# Designing a minibinder against a Hoylesella dehydratase

This site on the 3-hydroxyacyl-ACP dehydratase from Hoylesella posed two chemical problems: a strand edge with backbone groups available for hydrogen bonding, and a neighbouring surface where hydrophobic side chains mingled with polar groups. All structures and effects described here were predicted, with no input from binding measurements.

Target sequence: MRLANDFYRIETYEECESGAVARLKLNSEHVIYRAHFPNQPITPGVCMIEMLTELMEKRIGKPLLLRQIKNCKFLNRLSPDDVSVVSLSISYQIARQETVSYIAKGTLSDDEKVFARFSIVYE

Starting minibinder, 75 residues: EITVRTDLPDVGLTVIGTATEIAPGVYRLSFEAKDKNGNIRRRSVILEFDEDEDEDDKLFTILYLMPGFPYLFLN

Predicted starting complex, target first:
């Protein structure tokens, strides 16, 4: 499933040695916001995880399988009524055992508050 | 242990999600989506909490995640 260029689009994207930072523009007119919730649009937590996954796939350059959500914290509700551009920062470590895994950490925030923090294992 | 039903009438989907604790602080989130033609799609993911996370915070996180999973079936 793909949210990019539908639920959100990337406005800026910068890579660093083991990570990336992107500013994402949320599509407040998206059907997801009408369903979640009528007259009170709130970004679903799983959509935040999918945005993280899609950014990781962009950074790594290949499709990734979400294996595990290890440390998921939702700190503030993210509504497109209040905030239309958010920053998503990722960093990762590579684990090479039987398979190659990416141990990723992500933070979704704006200039004032953090909406969510994630620790996710991809393969 | 926790079951959430979500109807997406705009696309004719009904999704049932179940969160099952499979070890202390480790949950399997399982989802089954059924469309109006009777086709079934399934997904699952493991959600792990820190050892010191209290029960109310774990419940909040699960309930915040589970209603959103049906939207992953829109495409």
């Amino acid at each position: 499933m793909r949210l990019a260029n539908d639920f959100y689009r990337i406005e800026t994207y910068e890579e660093c040695e083991s990570g990336a930072v992107a500013r994402l523009k949320l599509n407040s007119e998206h059907v997801i916001y009408r369903a979640h919730f009528p007259n009170q649009p709130i970004t679903p937590g799983v959509c935040m995880i999918e945005m993280l996954t899609e950014l990781m796939e962009k950074r790594i350059g290949k499709p990734l399988l979400l294996r595990q959500i290890k440390n998921c914290k939702f700190l503030n509700r993210l509504s497109p009524d209040d905030v239309s551009v958010v920053s998503l920062s990722i960093s990762y470590q590579i684990a090479r055992q039987e398979t190659v895994s990416y141990i990723a950490k992500g933070t979704l925030s704006d200039d004032e508050k953090v909406f969510a923090r994630f620790s996710i294992v991809y393969e | 242990e926790i079951t959430v039903r979500t109807d997406l009438p705009d696309v004719g989907l009904t999704v049932i999600g179940t969160a099952t604790e499979i070890a202390p602080g480790v949950y399997r989130l399982s989802f089954e989506a059924k469309d109006k033609n009777g086709n079934i799609r399934r997904r699952s993911v493991i959600l792990e909490f820190d050892e010191d996370e209290d029960e109310d915070d774990k419940l909040f996180t699960i309930l915040y995640l589970m209603p959103g999973f049906p939207y992953l079936f829109l495409n």

The binder's fourth strand paired with the target edge, Ile46 and Glu48 making backbone hydrogen bonds to target Ile69. In the following loop, Asp50 hydrogen-bonded to target Asn71 and Glu53 formed a salt bridge with target Lys73. The binder's helix covered the adjacent surface, including target Ile32, Val46 and Phe74. Each candidate was built on and compared with the working design, the best so far.

## 1. E48I/Y64I/G68M/Y71E

E48I/Y64I/G68M/Y71E underperformed in silico. Binder Glu48 had hydrogen-bonded to target Gln68, Tyr64 had covered target Gly45 and Phe74, and Tyr71 had met target Ile32, His36 and Pro44. The edits removed these side chains and added bulk at binder Gly68. The candidate could not be placed reliably, leaving the cause unresolved.

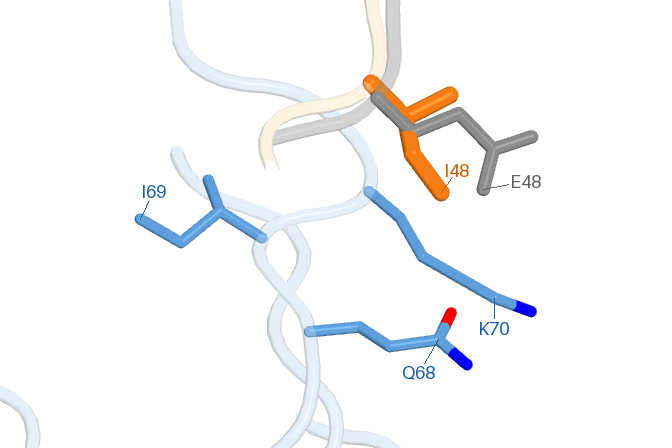
E48I is shown with the old side chain gray, the new one orange, and target Gln68, Ile69 and Lys70 blue. These views use one predicted model apiece and draw its polar contacts as dashes; the text goes by what most predictions agree on, which may be fewer bonds.

## 2. P67R

P67R was predicted to be helpful and was carried forward. Neither residue engaged the target consistently, but binder Tyr64 gained contact with target Pro44. Proline lacks the amide hydrogen used in helical bonding, so its removal may have settled the helix.

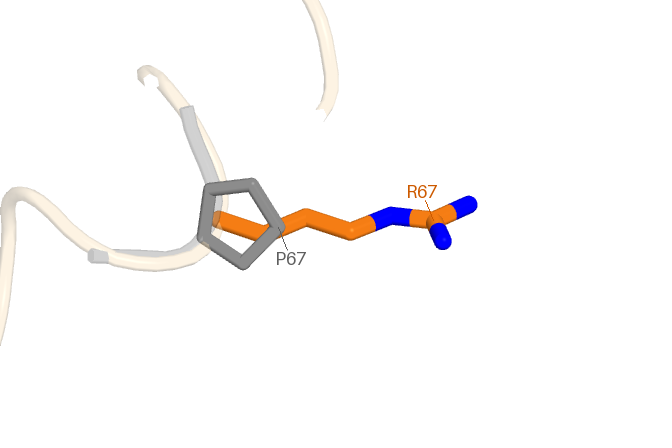
P67R is shown with no target residue close enough to draw.

## 3. I46L/L47P/Y64Q

With I46L/L47P/Y64Q, the modelled interface deteriorated. Both edited strand residues now only grazed target Ile69, and the backbone bond from binder position 46 disappeared, consistent with proline disrupting strand pairing. Binder Gln64 retained target Phe74 but lost the tyrosine's hydrogen bond to the target Thr43 backbone and its contacts with Pro44 and Gly45.

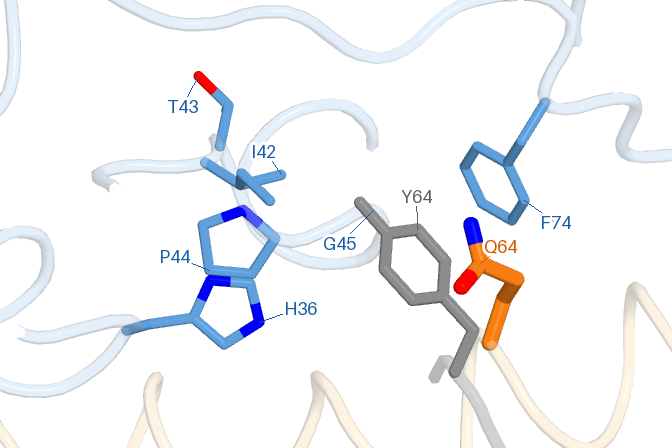
Y64Q appears beside target Thr43, Pro44, Gly45 and Phe74.

## 4. I46T/Y64L

The I46T/Y64L candidate was inferior by the score. Binder Thr46 preserved the backbone pairing but no longer rested against target Gln68. Leu64, like the glutamine before it, reached only target Phe74. Losing the target's Thr43 to Gly45 stretch was a plausible shared cost, though neither candidate isolated it.

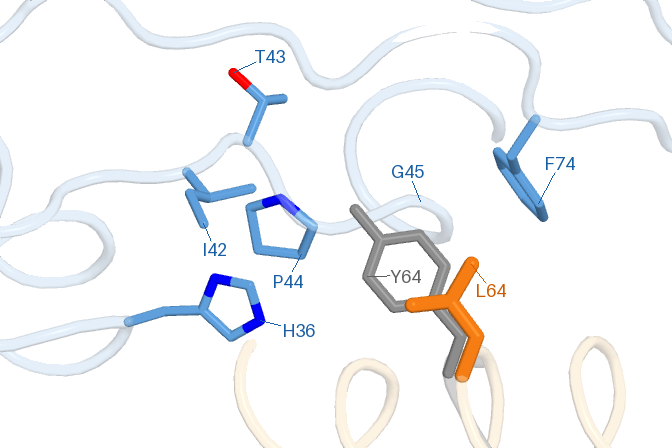
Y64L is shown near target Thr43, Pro44, Gly45 and Phe74.

## 5. E48Y/Y71Q/L72V

E48Y/Y71Q/L72V was predicted to be harmful. Binder Tyr48 lay against target Gln68 and Lys70 without the glutamate's hydrogen bond to Gln68. Gln71 gave up the aromatic ring's contacts with target Ile32, Ala35 and His36, whereas Val72 still reached target Val46 and Glu50.

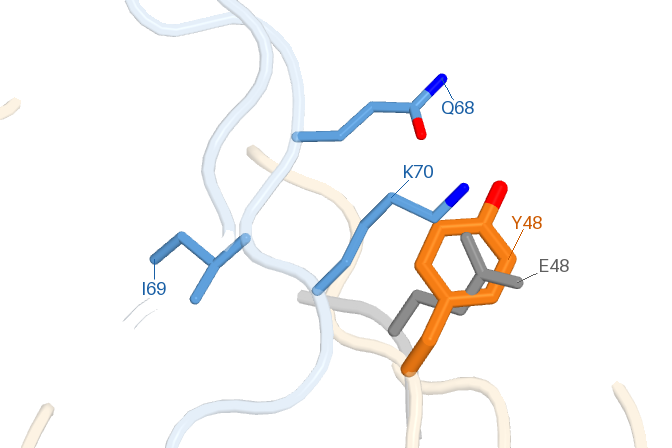
E48Y appears with target Gln68, Ile69 and Lys70.

## 6. E48M/L72Y

The pair E48M/L72Y underperformed in silico. Binder Met48 kept the packing and backbone pairing, but the hydrogen bond to target Gln68 again vanished. Tyr72 added contact with target Met1, so reaching more of the target was not enough in this combination.

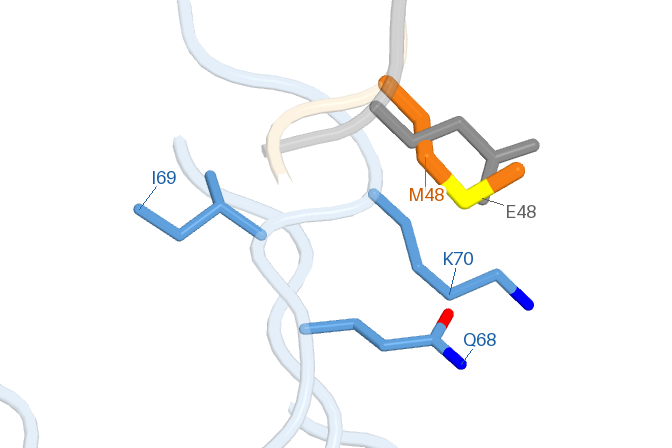
E48M is shown alongside target Gln68, Ile69 and Lys70.

## 7. T3I/T6S/Y64E/G68T

The modelled interface improved with T3I/T6S/Y64E/G68T, and all four edits were kept. Where binder Gly68 had scarcely reached the target, Thr68 nestled against target Pro44 and Val46 and hydrogen-bonded to the Val46 backbone. Glu64 retained target Gly45 and Phe74 while trading the bond to Thr43 for one to the Gly45 backbone. Binder positions 3 and 6 lay outside the interface, making the helix edits the likelier contributors.

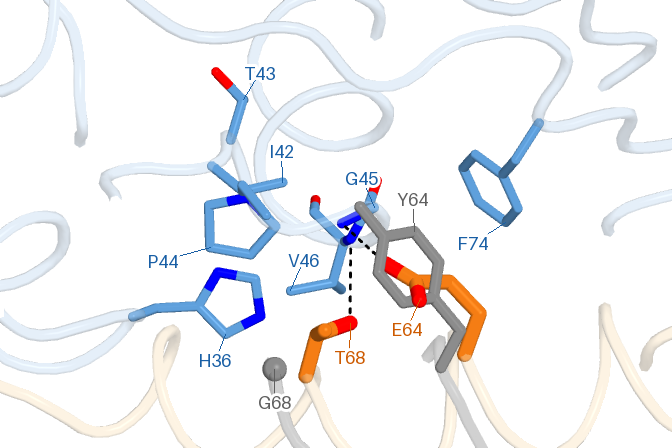
Y64E and G68T appear with target Thr43, Pro44, Gly45, Val46 and Phe74.

## 8. R43K/E51P/F69E

R43K/E51P/F69E was superior by the score and became the working design. Binder positions 43 and 51 had no lasting target partners, and Glu69 only brushed target Val46, which phenylalanine had covered. Contacts with target Leu66 and Ala35 also lapsed. The contacts did not explain the gain, although Pro51 might have stiffened the binder's loop.

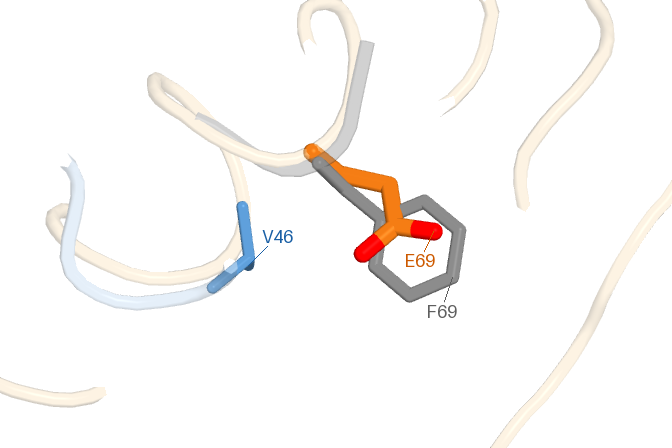
F69E is shown next to target Val46.

## 9. E48D

E48D alone was predicted to be very harmful. Binder Asp48 preserved the hydrogen bond to target Gln68, the pairing with Ile69 and the contact with Lys70, so no missing interaction explained the result. With one methylene fewer, aspartate may have made those interactions with poorer geometry.

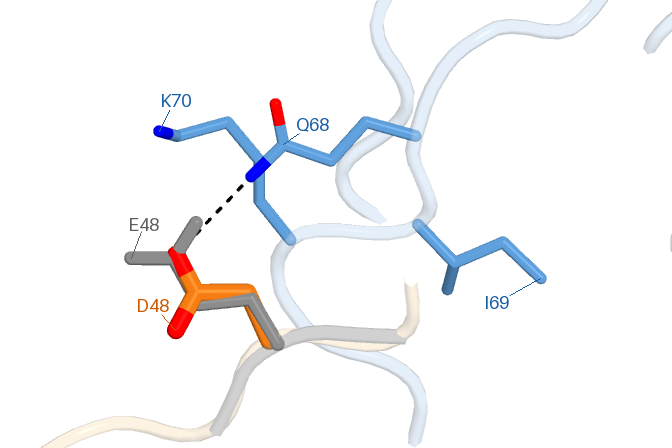
E48D appears beside target Gln68, Ile69 and Lys70.

## 10. P51D

P51D underperformed by a wide margin in silico. Neither loop residue held on to the target, and binder Tyr71 even regained target Ala35. This isolated edit suggested a conformational role, with proline perhaps restraining the connection between the binder's strand and helix.

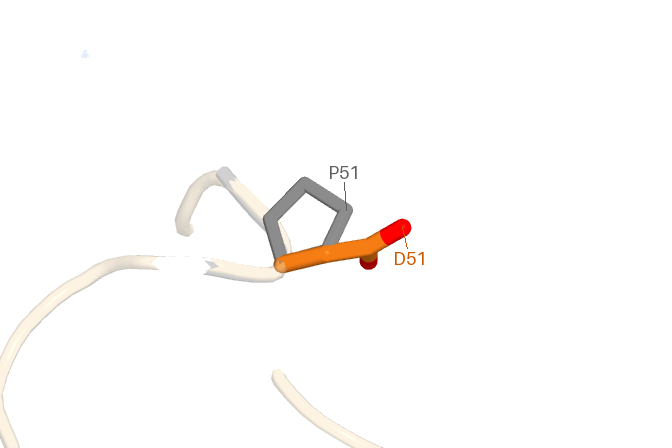
P51D is shown without target residues, none being near enough.

## 11. F49L/T61I/L74M

F49L/T61I/L74M proved far inferior by the score. Binder Ile61 still touched target Cys72 but lacked threonine's hydroxyl and lost the bond to that residue's backbone. Binder Asp50, beside the noncontacting position 49, lost its bond to target Asn71. These polar losses may have outweighed new packing, including that of Met74 against target Val31 and Ala35.

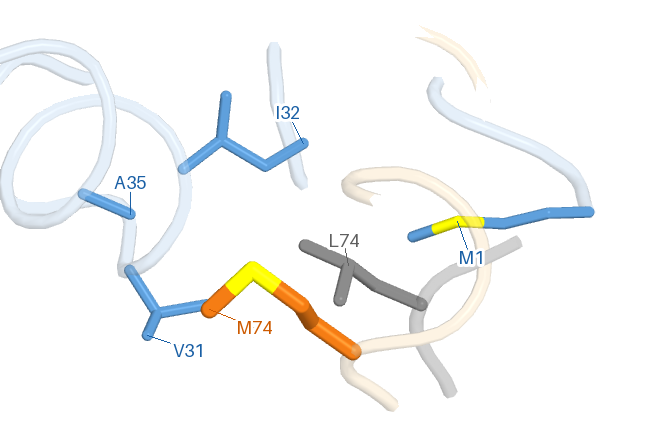
L74M appears with target Met1, Val31, Ile32 and Ala35.

## 12. L47G

The modelled interface deteriorated sharply with L47G. Binder Leu47 had leaned against target Ile69, and without it no dependable binding arrangement emerged. Glycine removes the hydrophobic side chain and loosens the backbone, either of which could have undermined the paired strand.

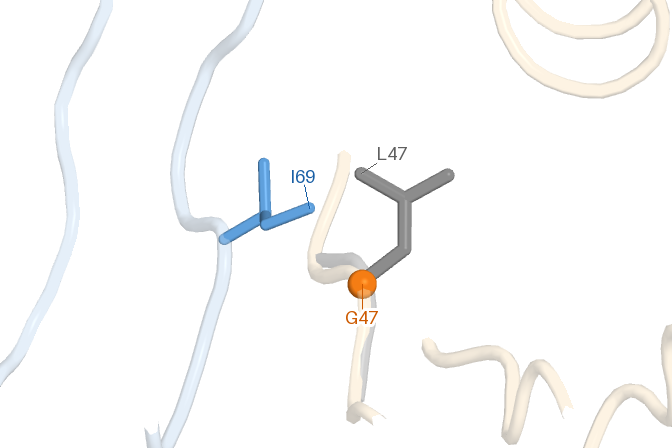
L47G is shown beside target Ile69.

## 13. N37D/L74M

N37D/L74M outperformed the working design in silico and replaced it. Binder Leu74 had only skimmed target Met1 and Ile32, whereas Met74 settled against target Val31. Binder Val45 regained target Leu66, and position 37 stayed outside the interface. Methionine's reach plausibly helped, pointing to the other edits as the trouble in candidate 11, though it was never tested alone.

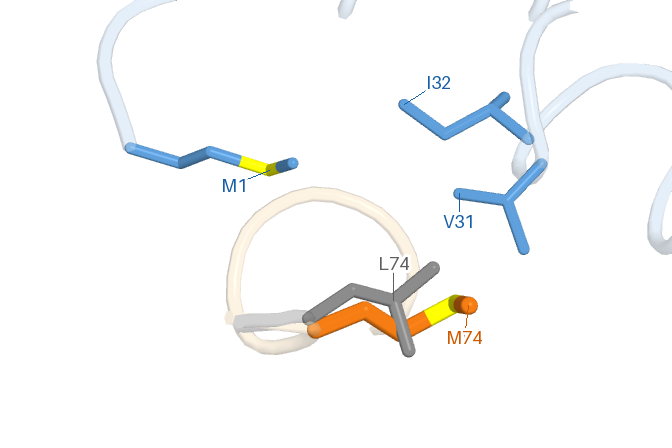
L74M is shown near target Met1, Val31 and Ile32.

## 14. I46H/E48K/E64M

I46H/E48K/E64M was predicted to be strongly harmful. The edits replaced binder Ile46 and reversed the charge of Glu48, both beside target Gln68, and removed the Glu64 carboxylate that had bonded to target Gly45. The resulting complex was too uncertain to interpret.

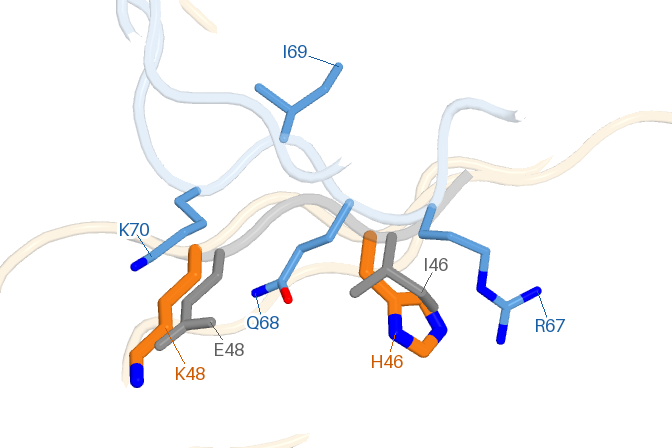
E48K and I46H appear with target Arg67, Gln68, Ile69 and Lys70.

## 15. T68V/L72I

T68V/L72I underperformed markedly in silico. Valine resembles threonine in shape but has no hydroxyl, and binder Val68 lost both the hydrogen bond and the packing with target Val46. Ile72 met target Met1 and Cys47 instead of Leu3, Val46 and Glu50. Binder Tyr71 and Met74 also shed contacts, suggesting that this end of the helix fitted less well.

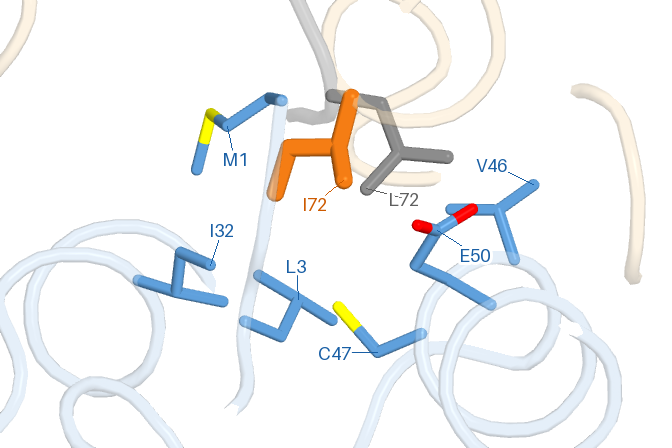
L72I is shown among target Met1, Leu3, Val46, Cys47 and Glu50.

## 16. E1Q

E1Q was predicted to be harmless but offered no clear gain, and was not kept. The binder's first residue had no persistent target partner in either form, although Val45 lost touch with target Leu66.

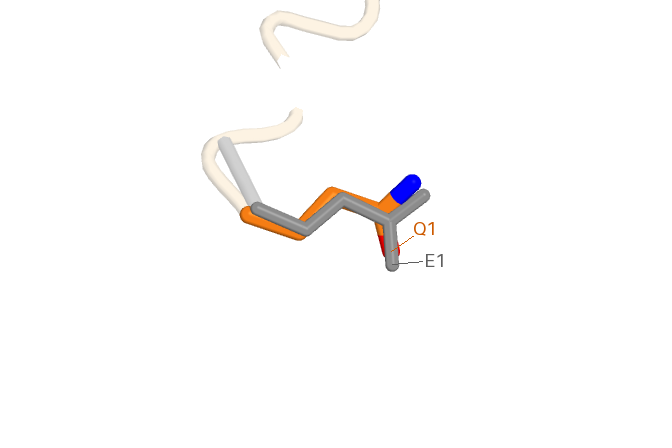
E1Q appears with no target residue within drawing distance.

## 17. P70K

With P70K, the modelled interface improved, and the edit was retained. Neither residue engaged the target steadily, but neighbouring binder Tyr71 gained a hydrogen bond to target His36. As at position 67, removing a helical proline may have positioned a nearby side chain better.

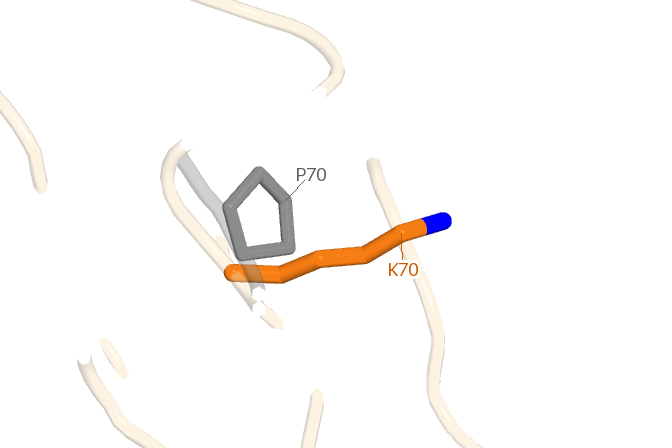
P70K is shown with no target residue nearby to draw.

## 18. E53N/T61W/L65V/E69F

The E53N/T61W/L65V/E69F candidate was greatly inferior by the score. Binder Asn53 lost the salt bridge to target Lys73, and bulky Trp61 met target Phe74 and Arg77 instead of Cys72. Val65 retained target Phe74, while Phe69 reached target Ile69. The binder shifted, forming new hydrogen bonds but losing the one from Asp50 to target Asn71 and the packing of Glu64 against target Gly45 and Phe74. No single edit could be blamed.

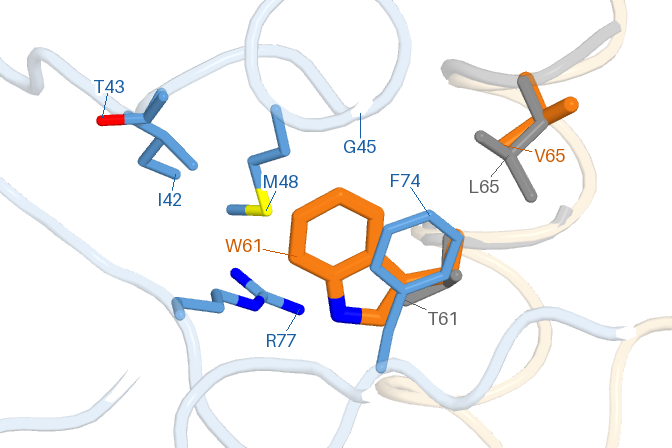
T61W and L65V are shown near target Gly45, Phe74 and Arg77, with the old binder superposed on the new pose.

## The final design and what the predictions favored

Candidate 17 was the overall best, far superior to the start by the score, with a confidently predicted interface. It carried T3I/T6S/N37D/R43K/E51P/Y64E/P67R/G68T/F69E/P70K/L74M.

Final sequence: EIIVRSDLPDVGLTVIGTATEIAPGVYRLSFEAKDKDGNIRRKSVILEFDPDEDEDDKLFTILELMRTEKYLFMN

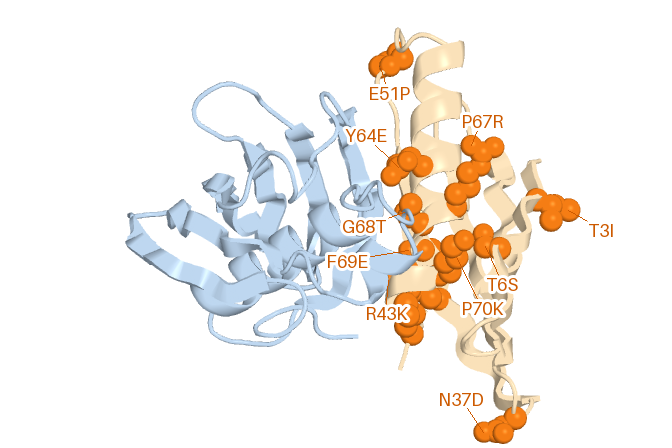
The whole final complex is shown with the target pale blue, the binder pale orange and side chains changed from the start as orange spheres.

Along the target's edge, the predictions favored an intact binder strand paired with target Ile69, with hydrophobic Val45, Ile46 and Leu47 and a glutamate at 48 reaching target Gln68. In the binder's loop, they favored proline at 51, with acidic Asp50 and Glu53 facing target Asn71 and Lys73.

On the helix, the preferred side chains combined packing with hydrogen bonding: Glu64 at target Gly45, Thr68 at target Val46 and Tyr71 at target His36. Small Thr61 met target Cys72, while hydrophobic Leu65, Leu72 and, just beyond the helix, Met74 covered target Phe74, Val46 and Val31, respectively. These preferences rested on combined edits and were therefore less certain.

The single edits showed most clearly what the predictions disfavored in the binder: glycine at 47, the shorter acid at 48, aspartate in place of the loop's Pro51, and proline within the helix at 67 or 70.